# Side-chain substitutions in a minibinder against a bacterial release factor domain protein

The target was a bacterial protein containing a prokaryotic-type class I peptide chain release factor domain: MTGTAPGAYPFLALADQVFLKQCILDVYTASGPGGQKRNRTYSAVRLTHRPTGLSACAEESRSQHENRERALRRLKIILALRLRALPEHDWNLPEELLPYFQPAVIRMNPKNEHYPLFCAAMLDLLFRQRGSLSTTARVLGISTAQCGPLFVISKELMAAANAIRAQFGLKPIKH

The starting design was a minibinder of 64 residues: MARPIFGSEMPRGWLVWWAREIKRDLERNGASPEQRAEDERAVLKFAAAFGSPEEREAVRRIFR

Co-folded model of the target and the binder:
Amino acid sequence: MTGTAPGAYPFLALADQVFLKQCILDVYTASGPGGQKRNRTYSAVRLTHRPTGLSACAEESRSQHENRERALRRLKIILALRLRALPEHDWNLPEELLPYFQPAVIRMNPKNEHYPLFCAAMLDLLFRQRGSLSTTARVLGISTAQCGPLFVISKELMAAANAIRAQFGLKPIKH
Amino acid sequence: MARPIFGSEMPRGWLVWWAREIKRDLERNGASPEQRAEDERAVLKFAAAFGSPEEREAVRRIFR
């Protein structure tokens, strides 16, 4: 018997406090070229997602709280980009994303609260469609010309989409 | 970008492990009945969507 082979969506849908119980949090001093402890704050954060081994860091702020929030978001994005649902797993557009696919779609951008979920859903669909933009577009109910732009809203999403396409012998999406 | 990771590559039994971690944390922190119900519902929903029948039952037993 095989269990489900979930992508990132189930993890991204969790409340933050519940998701964080799957993680190991490390707090450390950010290093510069000098590397001296007495000149560093103990605010840098690394979160490691135990089920996958994936991790993210944030060191930009002197506030551990701000760095934890940044690392959490970065980790969710990494999960969305790296963890893929197998094709046997049914694909449905998450309800949280419906407003972005209505006729008056404002559009998705990397700062949107649903951007990690968007990445996960779009990449899972692309993988299920073996990298094909035309069949992906058909599932979404949009034209192929409308579909490609969805995957280039950020460098990271575009790189992940192109890694999927390369796996299936397809050329990268042109920017 | 590195190739995708699949759920089948994660440790077997991670749903049950995670459910136990949540239960233990709720008990350790003296969580309110409302917080317990909310967290339990989230784990059960996750298990129902993606867990095997055995995993779903094991999670239910943990929160019984």

The binder's N-terminal loop ran along target residues R82, L83 and R84, pairing backbone to backbone and reaching target L86 and F127. Its first two helices covered a hydrophobic patch formed by target P10, F11, L14 and V18, with target K21 at one edge and the target's R50–T52 loop at another. All structures and outcomes described here reflect a model's predictions, not laboratory measurements. Residues belong to the binder unless identified as the target's.

## Trial 1: A2->K

The A2->K variant was predicted to be a far worse binder than the starting design. A2, in the N-terminal loop, had rested against target R82, whereas the lysine variant could not be placed reliably on the target. Repulsion between lysine and arginine may have contributed, although no dependable structure was available to show it.

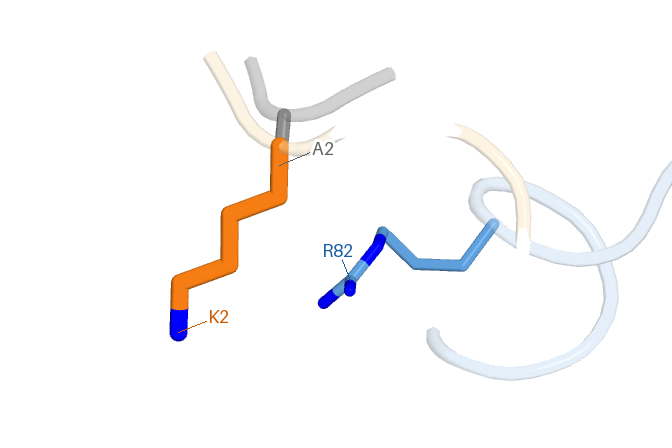
A2->K beside target R82, with the old side chain gray, the new one orange and target residues blue. In every panel, a dashed line is a polar contact in that particular model; the description keeps to bonds found in a majority of the models.

## Trial 2: I5->F + S8->D + F50->H

For I5->F + S8->D + F50->H, the model expected binding to fall steeply from that of the starting design. I5 had fitted against target L54, R82 and L83 while forming backbone hydrogen bonds with target R82 and R84. F50, in the second helix, had covered target P6 and P10, and S8 had no stable partner. No convincing complex emerged. Crowding at position 5 and added polarity at position 50 were both plausible causes.

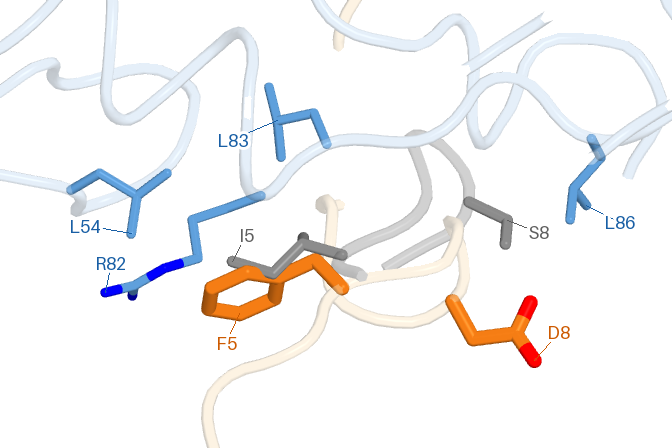
I5->F and S8->D with target L54, R82, L83 and L86.

## Trial 3: A2->E + F6->P + A49->S

Engineered into the starting design, A2->E + F6->P + A49->S greatly loosened predicted binding and left the binder's position uncertain. Proline removed the ring that had lain against target R84, L86 and F127, while A49 had only grazed target T4. Glutamate at position 2 might have complemented target R82, but any benefit was invisible in this combination.

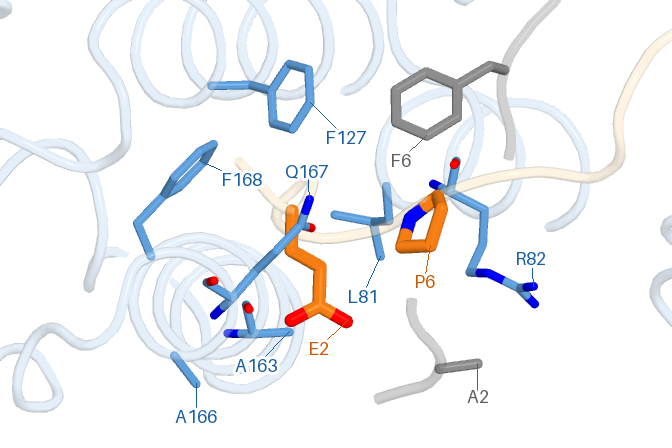
F6->P and A2->E, overlaid on the earlier design's pose, near target residues including R82, F127 and A163.

## Trial 4: P11->K

In the model, the P11->K variant looked like a far better binder than the starting design, and it became the best design so far. P11, in the loop before the first helix, had only brushed target P51. K11 settled against that residue and formed a backbone-to-backbone hydrogen bond with it. Because proline lacks an amide hydrogen and restricts the chain, the gain probably owed more to freeing the backbone than to adding a positive charge.

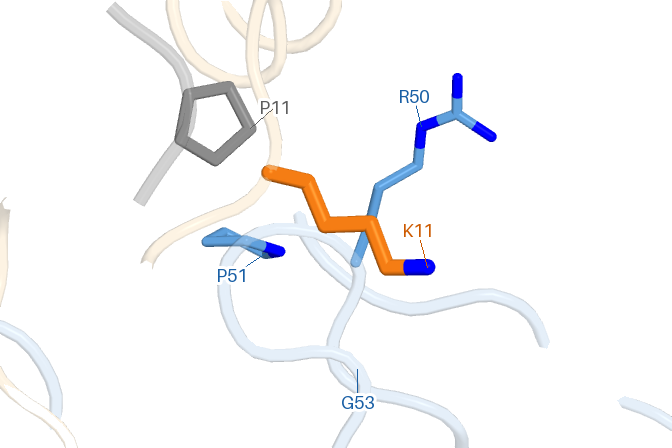
P11->K beside target R50, P51 and G53.

## Trial 5: P4->G + F6->V + D25->G + D39->N

For P4->G + F6->V + D25->G + D39->N, binding was expected to drop far below that of the best design so far. The substitutions shrank two loop side chains that had met target R84 and removed the salt bridge between D25, in the first helix, and target K21. D39 had scarcely reached target V18. With no reliable complex to inspect, lost packing, lost charge and the flexibility of glycine could not be distinguished.

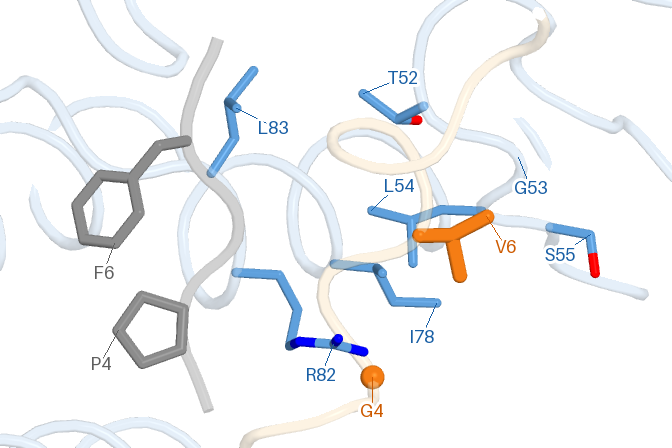
F6->V and P4->G, overlaid on the earlier design's pose, near target residues including L54, R82 and L83.

## Trial 6: D25->W

Introduced alone into the best design so far, D25->W sharply weakened predicted binding. Aspartate had both touched target K21 and paired with its charge, whereas tryptophan kept only the contact. This suggested that the salt bridge mattered and that a large aromatic surface was no substitute for it.

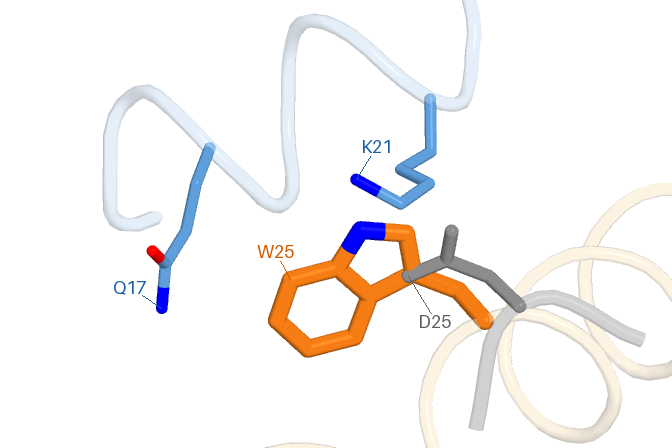
D25->W with target Q17 and K21.

## Trial 7: F6->M + D25->E + A42->L

The F6->M + D25->E + A42->L variant was modelled as a far worse binder than the best design so far. Much appeared intact: M6 retained the partners of F6, E25 kept the salt bridge to target K21, and K11 gained contact with target T52. However, as L42 in the second helix made fuller contact with target L14, W18 lost its contacts with target L14 and K21. The larger residue may have displaced the tryptophan, though its effect was not isolated.

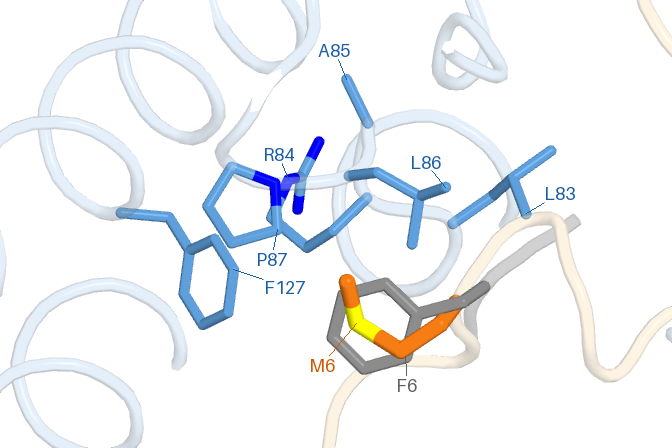
F6->M among target residues L83 to P87 and F127.

## Trial 8: M10->V + W14->Y + F46->I

For M10->V + W14->Y + F46->I, the model expected binding to fall relative to the best design so far. The shorter V10 kept target F11, P51 and L83 but no longer reached target T52. Y14 gave up target F11 and formed a hydrogen bond to target Q22, while I46 kept the partners of F46. Thinner hydrophobic packing may have outweighed the gains, which included a backbone hydrogen bond between G7 and target R84.

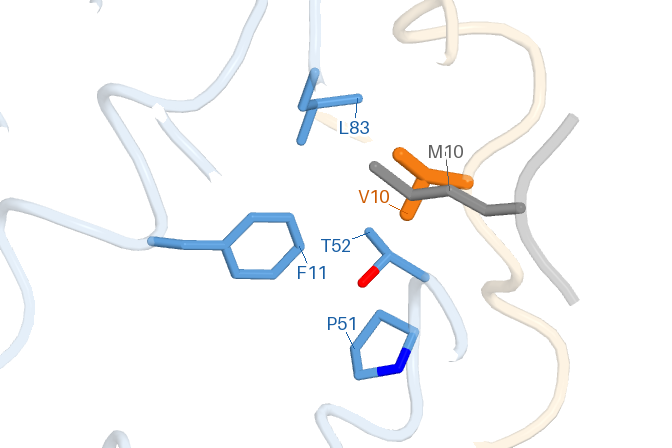
M10->V with target F11, P51, T52 and L83.

## Trial 9: F6->L + I22->T + D39->G

Built into the best design so far, F6->L + I22->T + D39->G greatly reduced predicted binding, and no well-defined complex resulted. Leucine removed the aromatic ring beside target F127, and threonine added polarity where I22 had met target V18 and K21. Glycine could also have destabilized the second helix, so the cause remained open.

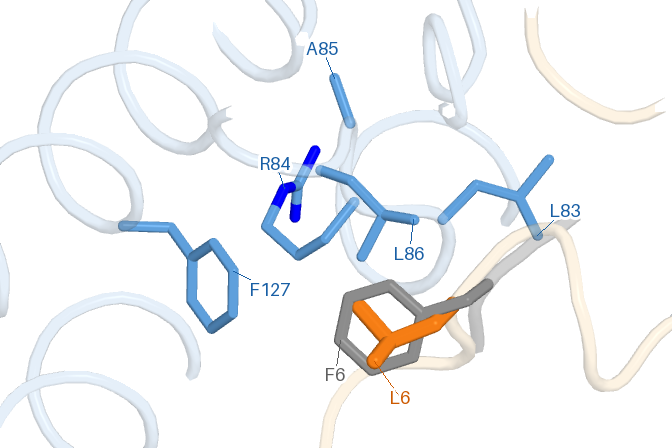
F6->L among target residues L83 to L86 and F127.

## Trial 10: M1->L + F6->S + W18->Y + R56->L

The M1->L + F6->S + W18->Y + R56->L variant was predicted to bind far worse than the best design so far, with no trustworthy placement. M1 had touched target A159, and R56 had only skirted target T2. The likelier losses were the ring of F6 and the broad indole of W18, which had spanned target L14, V18, K21 and Q22 from the first helix.

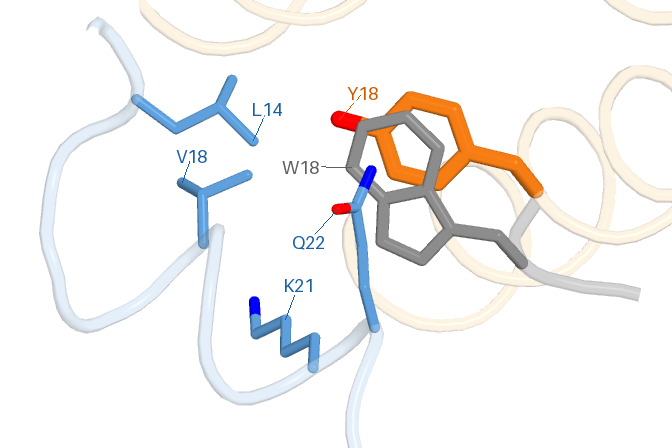
W18->Y with target L14, V18, K21 and Q22.

## Trial 11: F6->D + G7->M + W18->Q + F50->I

For F6->D + G7->M + W18->Q + F50->I, computed binding fell far below that of the best design so far, and the interface was left unresolved. Two aromatic interface residues became polar, and the ring covering target A5, P6, P10 and F11 was removed from position 50. Methionine added bulk where G7 had lightly touched target A5 and L83. Loss of nonpolar surface was a reasonable, if unproven, explanation.

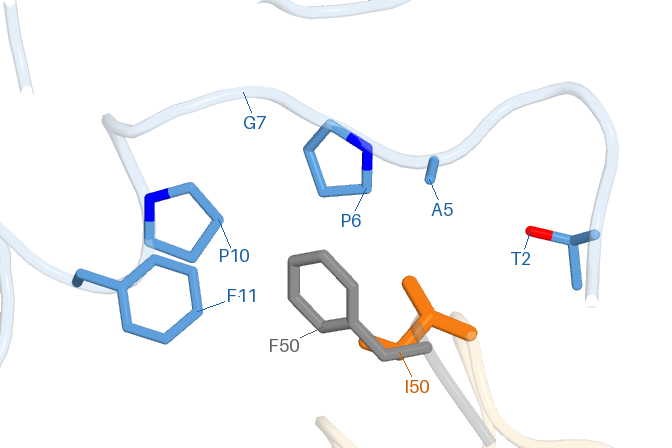
F50->I, overlaid on the earlier design's pose, near target residues including A5, P6, P10 and F11.

## Trial 12: A2->P + P4->I + G7->P

Added to the best design so far, A2->P + P4->I + G7->P tightened predicted binding, and all three substitutions were carried forward with K11. P2 shifted from target R82 to target A159 and A160. I4 kept target R84 and also reached target F127, while P7 lay against target A5 and L86, where glycine had offered little. Broader hydrophobic contact and a stiffer loop may both have helped, but no single substitution could be credited.

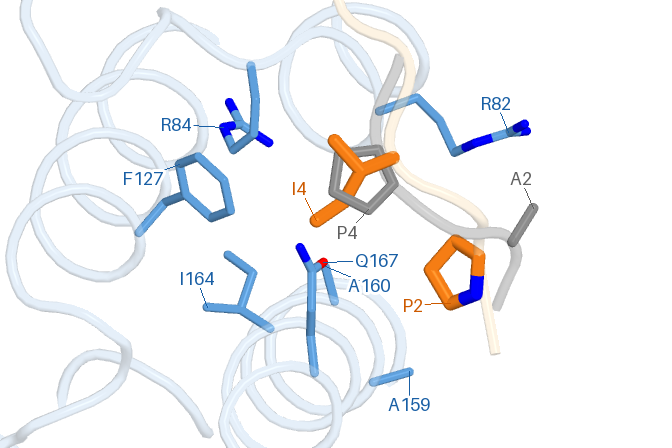
P4->I and A2->P with target residues including R82, R84, F127, A159 and A160.

## Trial 13: E21->Q

The E21->Q variant looked, in the prediction, like a worse binder than the best design so far. At this position in the first helix, both side chains made only marginal contact with target K21, so the contacts did not explain the result. A longer-range attraction between glutamate and lysine may have been lost.

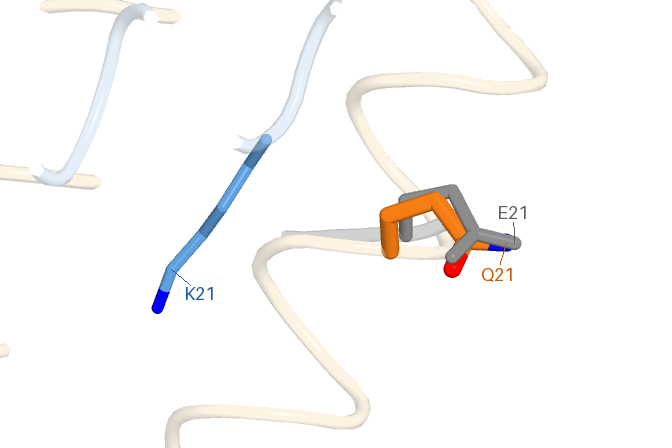
E21->Q beside target K21.

## Trial 14: R3->P + M10->L + F46->V + F50->L

For R3->P + M10->L + F46->V + F50->L, the model expected binding to rise, and this variant became the best design so far. P3 preserved the backbone hydrogen bond to target R82. L10 kept target F11, P51 and T52 but lost target L83. In the second helix, V46 kept target P10 and L14 but lost target F11, and L50 retained the partners of F50. P2 returned to target R82, leaving target A159 and A160 to M1.

These contacts offered no obvious reason for the gain. Proline may have stiffened the loop while removing a positive charge near the target's arginines, but it was not tested alone.

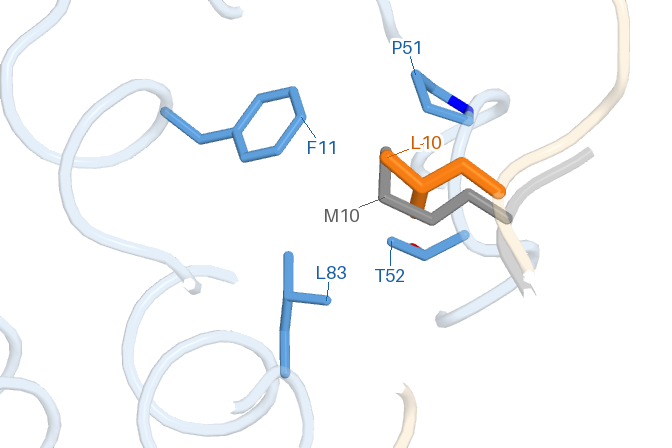
M10->L with target F11, P51, T52 and L83.

## Trial 15: P2->S + L10->F + K11->P + E27->D

Engineered into the best design so far, P2->S + L10->F + K11->P + E27->D loosened predicted binding. S2 still met target R82, F10 added contacts with target H49 and L83, and position 27 still had no stable partner. Restoring P11 removed a positive charge close to target R50, but also abolished the backbone hydrogen bond with target P51. Consistent with trial 4, losing that bond may have cost more than the extra packing supplied.

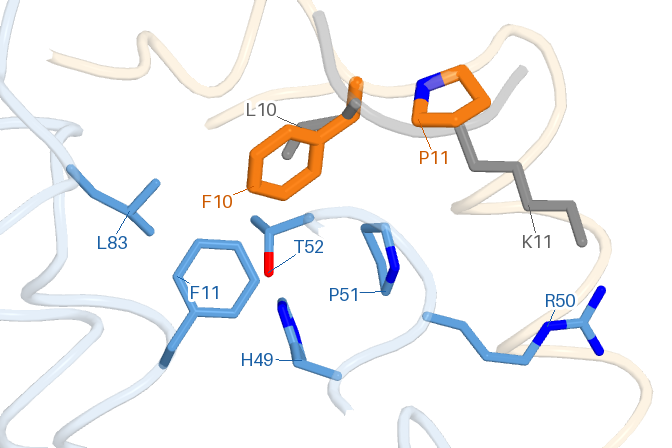
L10->F and K11->P with target F11, H49 to T52, and L83.

## Trial 16: I4->M

The I4->M variant was predicted to bind about as well as the best design so far, and isoleucine was retained. Both side chains lay against target R84 and F127, suggesting that this loop position accepted either a branched or an unbranched hydrophobic residue.

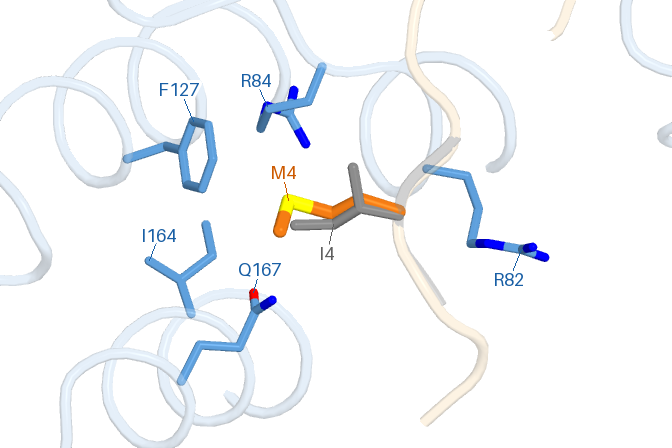
I4->M with target R82, R84, F127, I164 and Q167.

## Trial 17: W17->Q + W18->S + D25->Y + A42->W

For W17->Q + W18->S + D25->Y + A42->W, the model expected far weaker binding than for the best design so far and settled on no clear arrangement. The first helix was stripped of W17, which had met target Q22 and R50, and of W18, which had combined broad packing with a hydrogen bond to the backbone of target V18. The charge opposite target K21 also disappeared. These losses, or crowding by W42 near target L14, could have accounted for the decline.

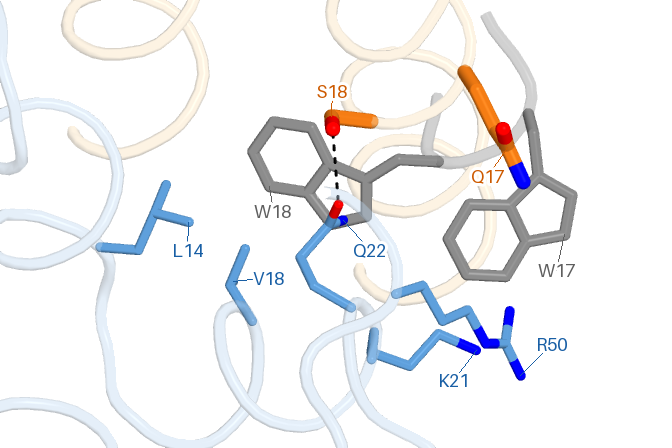
W18->S and W17->Q with target L14, V18, K21, Q22 and R50.

## The resulting design and the target's preferences

The best design overall came from trial 14 and was predicted to bind far better than the starting design. It carried A2->P + R3->P + P4->I + G7->P + M10->L + P11->K + F46->V + F50->L, and its interface was modelled with confidence.

Its sequence was: MPPIIFPSELKRGWLVWWAREIKRDLERNGASPEQRAEDERAVLKVAAALGSPEEREAVRRIFR

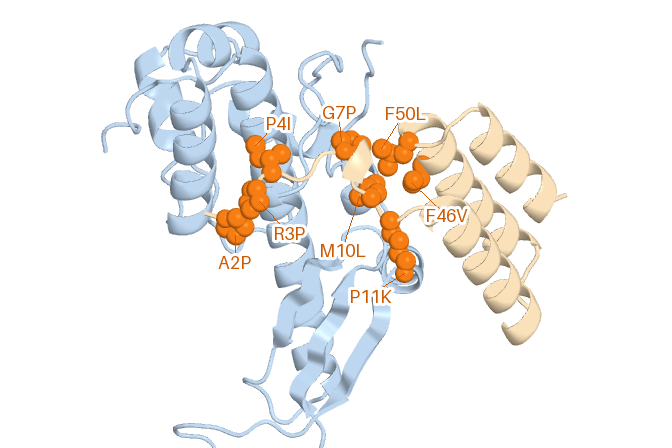
The whole final complex, with the target pale blue, the binder pale orange and the side chains that differ from the start as orange spheres.

The predictions favored a proline-rich, hydrophobic N-terminal loop, with I5 pairing its backbone with target R82 and R84, isoleucine or methionine at position 4, and F6 against target L86 and F127. At position 11 they favored a backbone able to hydrogen-bond with target P51, the likely source of the only gain traced to a single substitution. Leucine at position 10 and the tryptophans at 14, 17 and 18 covered the surface from target P51 to target F11, L14 and V18, with I22 alongside, while aliphatic residues sufficed at positions 46 and 50. Near target K21, single substitutions supported acidic side chains at positions 21 and 25.

The predictions disfavored lysine at position 2, proline at position 11 and the loss of either acid near target K21. Every variant that replaced F6 or W18 also fared far worse. Those replacements always came with others, so keeping both rings was the cautious reading rather than a demonstrated requirement.